# Side-chain swaps in a minibinder for a HicB-like antitoxin

The target is the HicB-like antitoxin of toxin-antitoxin system domain-containing protein from *Treponema vincentii*.

Target sequence: MRKMTYLAVFEPVGNGAYSIYFPNVLGCVSYGKNFQEAQAMAQEALELHIYGLEKDGDELPVENFSDIQVEAGDIVCAITIYPDVVKKQMDNRRVRTNCTIPYHLKRKAEAQGINFSQVLETALEELCS

Starting binder: DKEEYFKKEFEEFIENNPEFSPEDIPEVKEFLRNFRYFKGFDFEELKIIVEKFLKRILKKEKR

The predicted pose of the binder on its target:
Amino acid sequence: MRKMTYLAVFEPVGNGAYSIYFPNVLGCVSYGKNFQEAQAMAQEALELHIYGLEKDGDELPVENFSDIQVEAGDIVCAITIYPDVVKKQMDNRRVRTNCTIPYHLKRKAEAQGINFSQVLETALEELCS
Amino acid sequence: DKEEYFKKEFEEFIENNPEFSPEDIPEVKEFLRNFRYFKGFDFEELKIIVEKFLKRILKKEKR
């Protein structure tokens, strides 16, 4: 099972909250209302970021655990993810898609009890094969 | 309106820092890749995320 580890920096921003960034994962940022949420949000942010990079065929950031510059009060946390697990979760996740269709078609489909989401999913599976 | 706030802050940052070129900053590209994730934060949280990111980018470009 593949795993990757990157360092996150939790910057205090008041009221126990943290702003989150990854020194070696460019553009990967997040926020947590407290320390425990910051850990969860850092995990999710890293997971989504790496998922996006791999999906697009982009090069992954180098794992580097040294040479980190932080300010007083910052917390450095090692975040480990399992990209293959994330990929399976994301590929099966349902997302909202907004679309419009001609009114007469909508009325016919509703009268027949047709599940619009299922029809769209089936059609997209065939077209994207 | 969160998306409009985000775009406005980013555009103002670029306008106020003419030495800053978004095409030459891969970190900005990666930040924008995750835009849908940022919609999950309330407005105050989003402000903090954007401000911290932009400050860090400016600091890097001056060095």

All structures and effects on binding described here were predicted by computation, not measured in a laboratory.

## The C-terminal end and the two contact helices

The first variant swapped binder Glu61 to Arg and Arg63 to Gln; predicted affinity roughly matched the start, which remained the working design. Neither position held a steady target contact before or after.

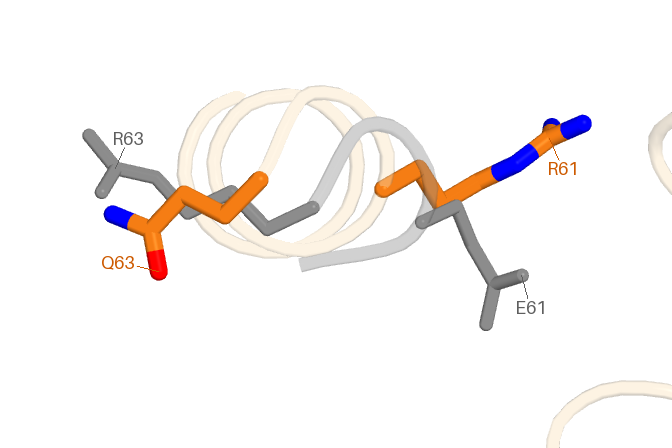
Glu61 to Arg and Arg63 to Gln, with old side chains gray and new ones orange; target residues, blue in close-ups, are too distant to appear. In every panel, a dashed line is a polar contact in that particular model; a bond that most other predictions lack is treated as absent in the text.

Swapping binder Ile49 to Met and Phe53 to Tyr brought a loss in predicted affinity. Ile49 had rested against target Val29, Ser30 and Tyr31, while Phe53 only grazed target Gly27 and Val29. The variant could not be placed reliably, and neither swap could be blamed alone.

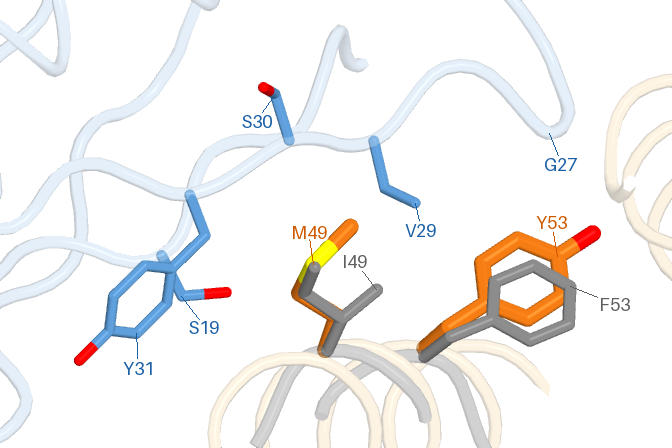
Ile49 to Met and Phe53 to Tyr, with target Gly27, Val29, Ser30 and Tyr31.

For binder Glu30 to Asp with Lys60 to Met, predicted binding was down. The shorter Asp30 left target Leu26 for His49, while Met60 picked up Leu26. New salt bridges from binder Lys29 and Lys52 to target Asp58 and Glu11, respectively, left the decline without a clear explanation.

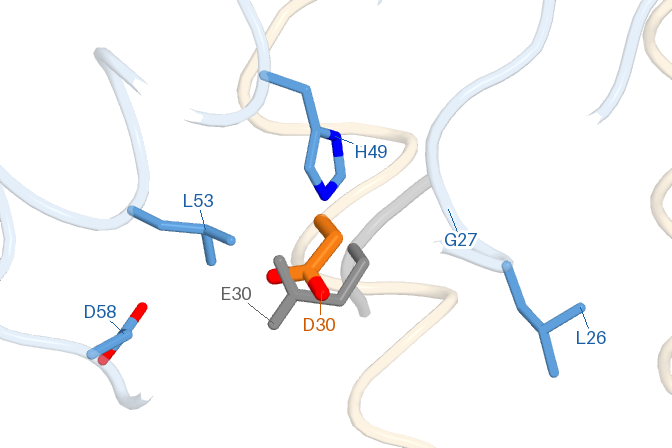
Glu30 to Asp, with target Leu26, His49 and Asp58.

With binder Phe31 to Ile and Asn34 to Arg, modelled affinity stayed about level, and the swaps were not kept. Ile31 preserved the contact with target Val29 and added Gly27. Arg34 traded a hydrogen bond to target His49 for bonds to Ser30 and the Val29 backbone, while binder Tyr37 lost its bonds to target Ser30 and the Met41 backbone. These changes may have cancelled out.

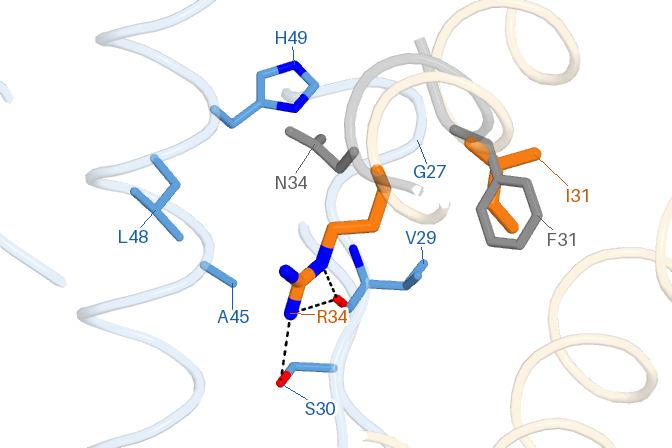
Phe31 to Ile and Asn34 to Arg, with target Gly27, Val29, Ser30 and His49.

Binder Glu45 to Arg, on its own, gave a loss in computed affinity. Glu45 had formed a salt bridge with target Lys33 while lying near the like-charged Glu37. Arg45 paired with that glutamate instead and still touched target Tyr31, but binder Tyr37 again lost its hydrogen bonds. Relieving the repulsion apparently did not make up for what was given up.

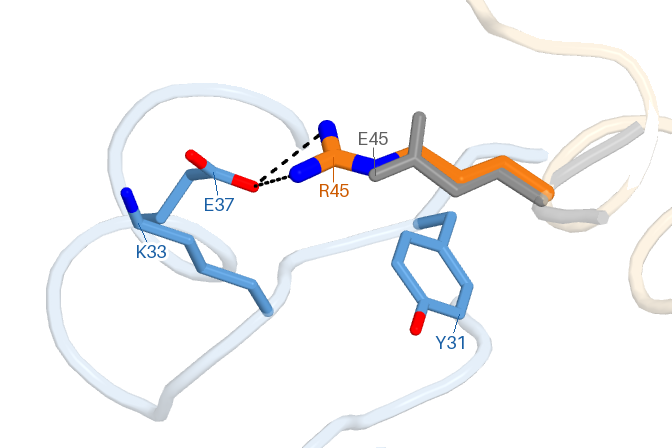
Glu45 to Arg, with target Tyr31, Lys33 and Glu37.

## The connecting loop and its flanking helices

For binder Phe38 to Lys with Phe41 to Met, predicted binding was down. Phe38 had covered target Val29, and Phe41 had met target Ser30, Tyr31 and Met41. With both rings gone, no dependable complex emerged, so the new contacts were unknown.

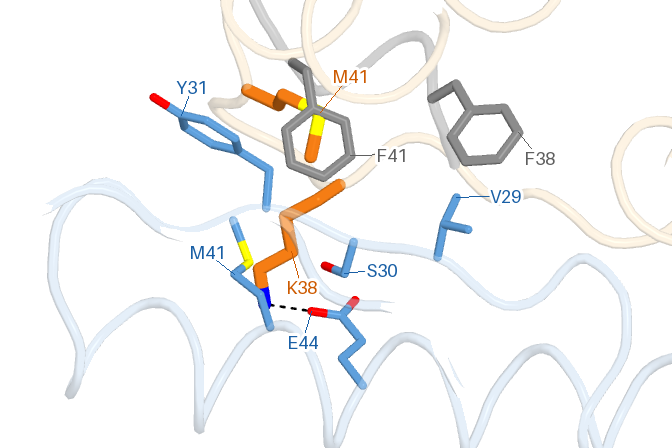
Phe38 to Lys and Phe41 to Met, with target Val29, Ser30, Tyr31 and Met41.

The next variant swapped binder Ser21 to Thr and Lys39 to Leu; predicted affinity increased, and it became the working design. Neither loop position engaged the target steadily in either form, and the only changes elsewhere were lost contacts. The interface did not explain the gain.

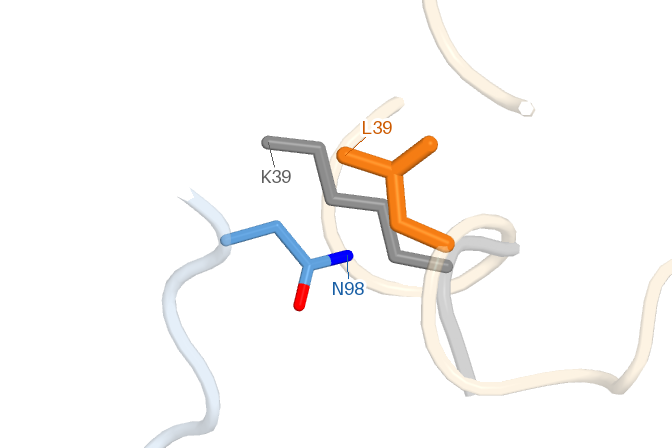
Lys39 to Leu, with target Asn98.

Binder Phe38 to Gly produced a gain in modelled affinity and was carried forward. The ring's contact with target Val29 disappeared, and its neighbours rearranged. Binder Arg33 gained packing against target His49 and a hydrogen bond to the Gly52 backbone. Binder Asn34 moved its bond from target His49 to the Gly27 backbone, and binder Tyr37 released target Ser30 and Ala45. Glycine's backbone freedom may have let the loop and second helix settle more favorably.

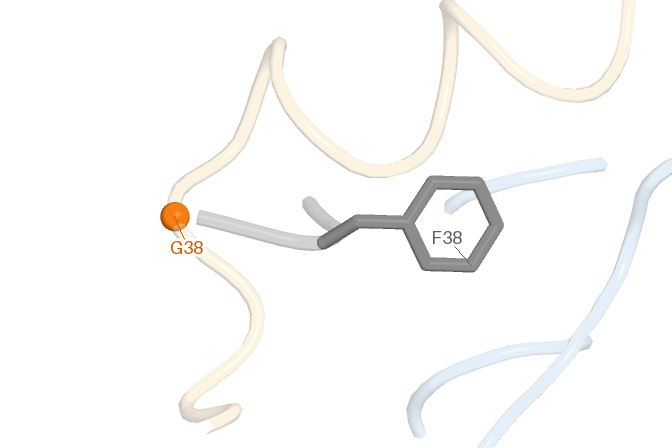
Phe38 to Gly, with the old binder laid onto the new pose and no target residue near enough to draw.

For binder Phe41 to Asp with Lys59 to Met, expected binding was sharply down, with no reliable placement. Phe41 had lain across target Val29, Ser30 and Tyr31, and Lys59 had paired with target Glu71. Putting a charge on a largely nonpolar patch, removing the salt bridge, or both could have been responsible.

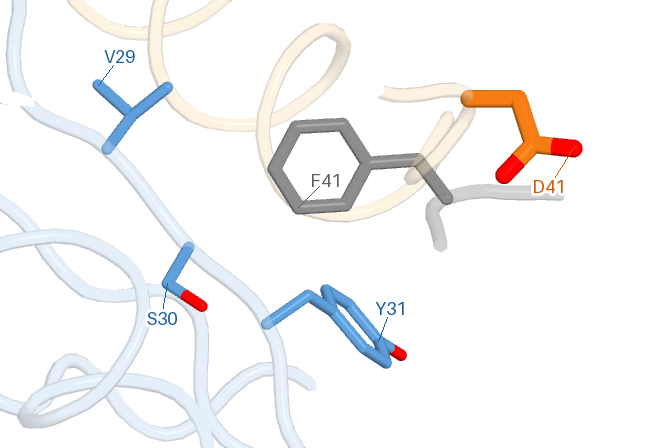
Phe41 to Asp, laid onto the earlier design's pose, with target Val29, Ser30 and Tyr31.

With binder Arg33 to Phe and Lys60 to Leu, predicted affinity fell far below the working design, and the bound arrangement was uncertain. Lys60 had only brushed target Leu26. Arg33 had leaned on target His49 and Leu53, bonded to the Gly52 backbone, and formed salt bridges with Asp56 and Asp58. Phenylalanine cannot supply those polar interactions, making it the likelier cause, though it was not tested alone.

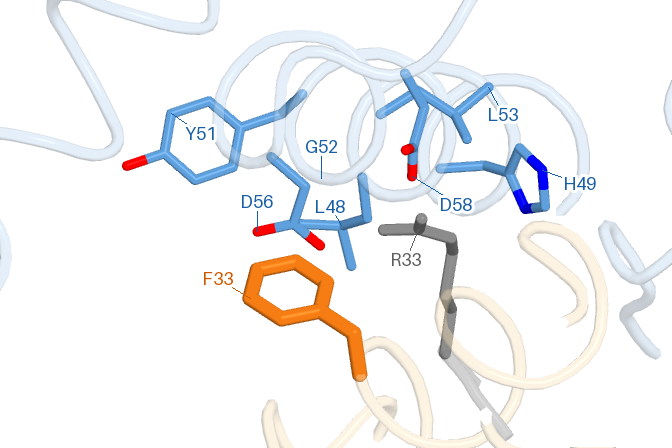
Arg33 to Phe, with target His49, Gly52, Leu53, Asp56 and Asp58.

Swapping binder Tyr37 to Phe and Phe53 to Val led to a loss in computed affinity. Tyr37 by now sat against target Leu48, Tyr51, Gly52 and Met90, and Phe37 kept those partners. Binder position 53 stayed marginal, while Arg33 lost its bond to the target Gly52 backbone. Either the missing hydroxyl or altered packing within the binder might have mattered.

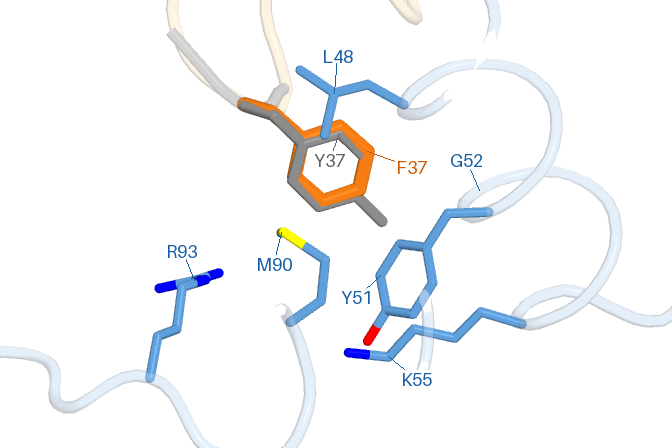
Tyr37 to Phe, with target Leu48, Tyr51, Gly52 and Met90.

## The target's Leu26 to Tyr31 segment and its surroundings

For binder Phe41 to Ile with Ile49 to Val, predicted binding was up, and both swaps joined the working design. Ile41 kept only target Tyr31 among the ring's former partners, while Val49 retained target Val29 and Tyr31. Binder Glu30 gained a hydrogen bond to target His49. Smaller branched side chains may have seated the binder better on this strand, though their contributions were not separated.

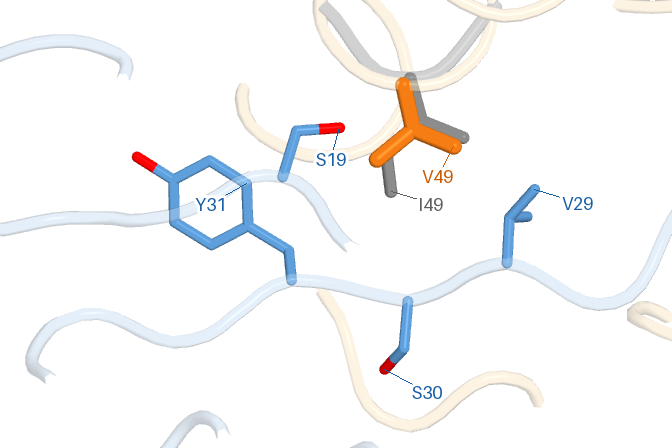
Ile49 to Val, with target Ser19, Val29, Ser30 and Tyr31.

With binder Phe31 to Ser and Glu51 to Lys, modelled affinity decreased greatly. Ser31 bonded to the target Gly27 backbone but gave up Val29, and binder position 51 had no steady contact either way. Binder Arg33 also came off target His49, and binder Arg36 lost a salt bridge to target Asp56. Since isoleucine had been tolerated in an earlier pair, binder position 31 may need nonpolar bulk more than a ring.

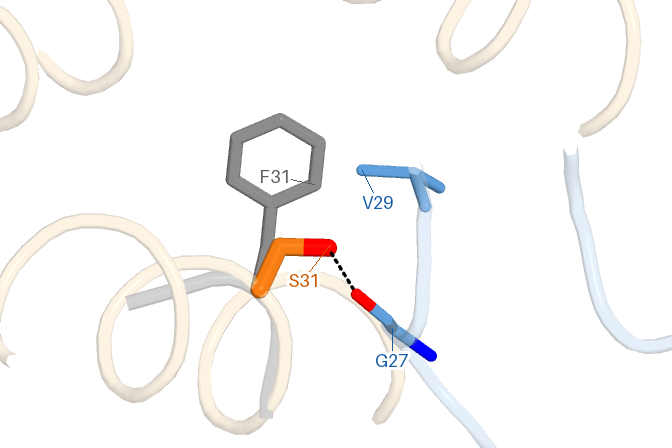
Phe31 to Ser, with target Gly27 and Val29.

Binder Glu30 to Ile with Asn34 to Arg gave a large loss in predicted affinity. Ile30 touched target His49 but could not hydrogen-bond to it, and it no longer reached Leu26. Arg34 bonded to the target backbone at Val29 instead of Gly27, and binder Arg33 slipped off target His49. Disruption of this polar network was a plausible cause, but Arg34 had earlier appeared in a neutral pair and could not be singled out.

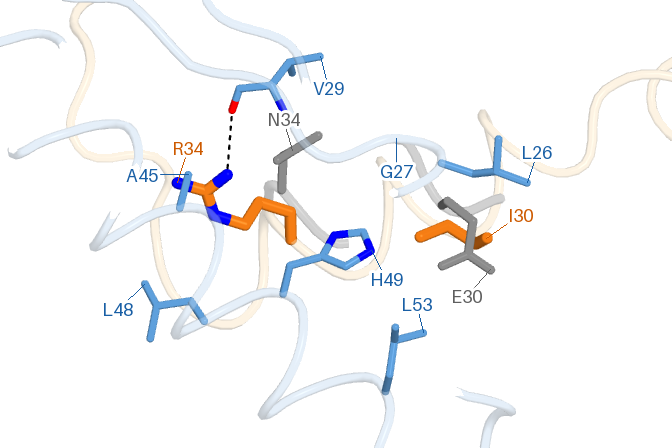
Glu30 to Ile and Asn34 to Arg, with target Leu26, Gly27, Val29 and His49.

For binder Gly38 to Phe with Val49 to Tyr, computed binding was steeply down, and no trustworthy complex was obtained. Gly38 had only skimmed target Leu48, while Val49 had fitted against target Val29 and Tyr31. The first swap reversed an earlier gain, and the second may have crowded the strand.

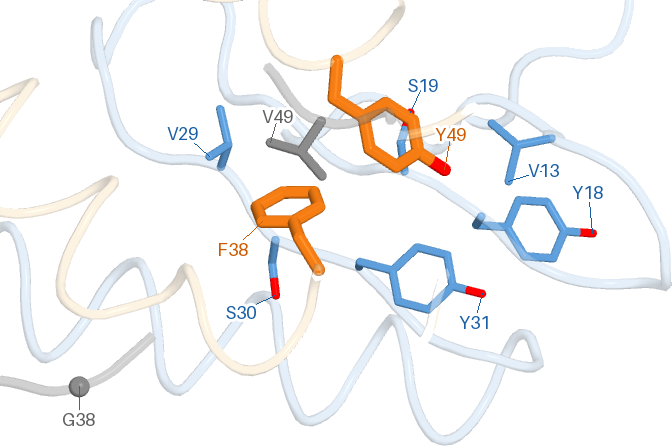
Gly38 to Phe and Val49 to Tyr, with target Ser19, Val29, Ser30 and Tyr31.

With binder Phe31 to Pro and Asn34 to Arg, expected affinity dropped far below the working design. The old residues had held target Val29 and the Gly27 backbone, respectively; the new ones could not be placed with confidence. Proline lacks the backbone hydrogen needed for helical bonding and may have distorted the second helix.

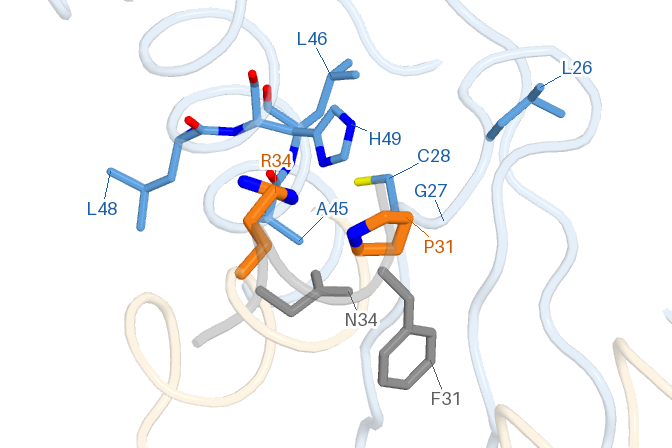
Phe31 to Pro and Asn34 to Arg, laid onto the earlier design's pose, with target Leu26, Gly27 and His49.

Binder Phe35 to Leu alone caused a large loss in predicted affinity. Neither side chain touched the target steadily, yet binder Asn34 gained contact with target His49 as binder Arg33 lost it. The ring may have supported the binder internally and positioned its neighbours.

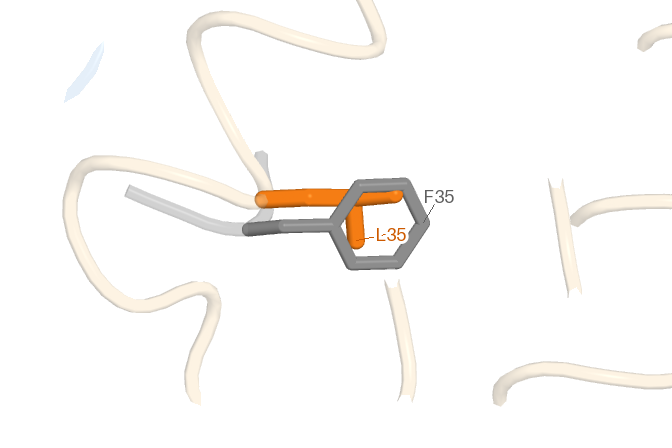
Phe35 to Leu, with no target residue near enough to draw.

## The interface as a whole

The best design combined Ser21 to Thr, Phe38 to Gly, Lys39 to Leu, Phe41 to Ile and Ile49 to Val. It was predicted to bind far better than the start, with a confidently modelled interface.

Final binder: DKEEYFKKEFEEFIENNPEFTPEDIPEVKEFLRNFRYGLGIDFEELKIVVEKFLKRILKKEKR

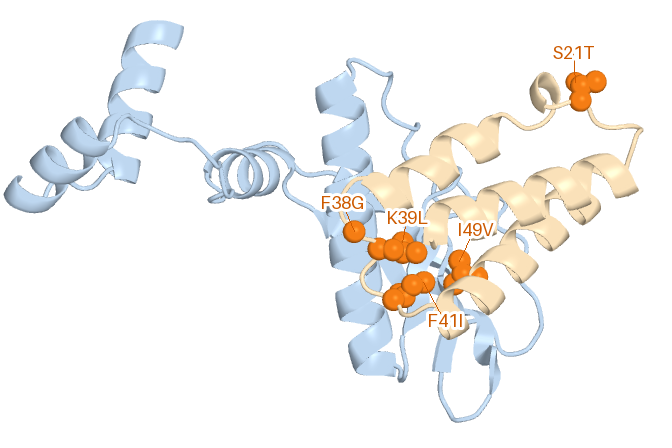
The final complex, with the target pale blue, the binder pale orange and side chains that differ from the start as orange spheres.

On the binder's second helix, the predictions favored a polar network: Arg33 paired with target Asp56 and Asp58, Arg36 sharing Asp56, Glu30 bonded to target His49, and Asn34 bonded to the target Gly27 backbone. They also favored a nonpolar residue at binder position 31, over target Val29, and phenylalanine at binder position 35.

In the binder's loop, they favored glycine at 38 and retaining Tyr37 against target Tyr51 and Gly52. The target strand bearing Val29 and Tyr31 suited compact branched side chains at binder positions 41 and 49, alongside Ile48. Along the third helix, binder Glu45, Arg56 and Lys59 paired with target Lys33, Glu11 and Glu71, respectively, though only Glu45 was tested alone.

The clearest predicted liabilities in the binder were arginine at 45 and leucine at 35. Paired swaps argued more tentatively against serine or proline at 31, nonpolar replacements at 30 or 33, a negative charge at 41, and longer or bulkier side chains at 49.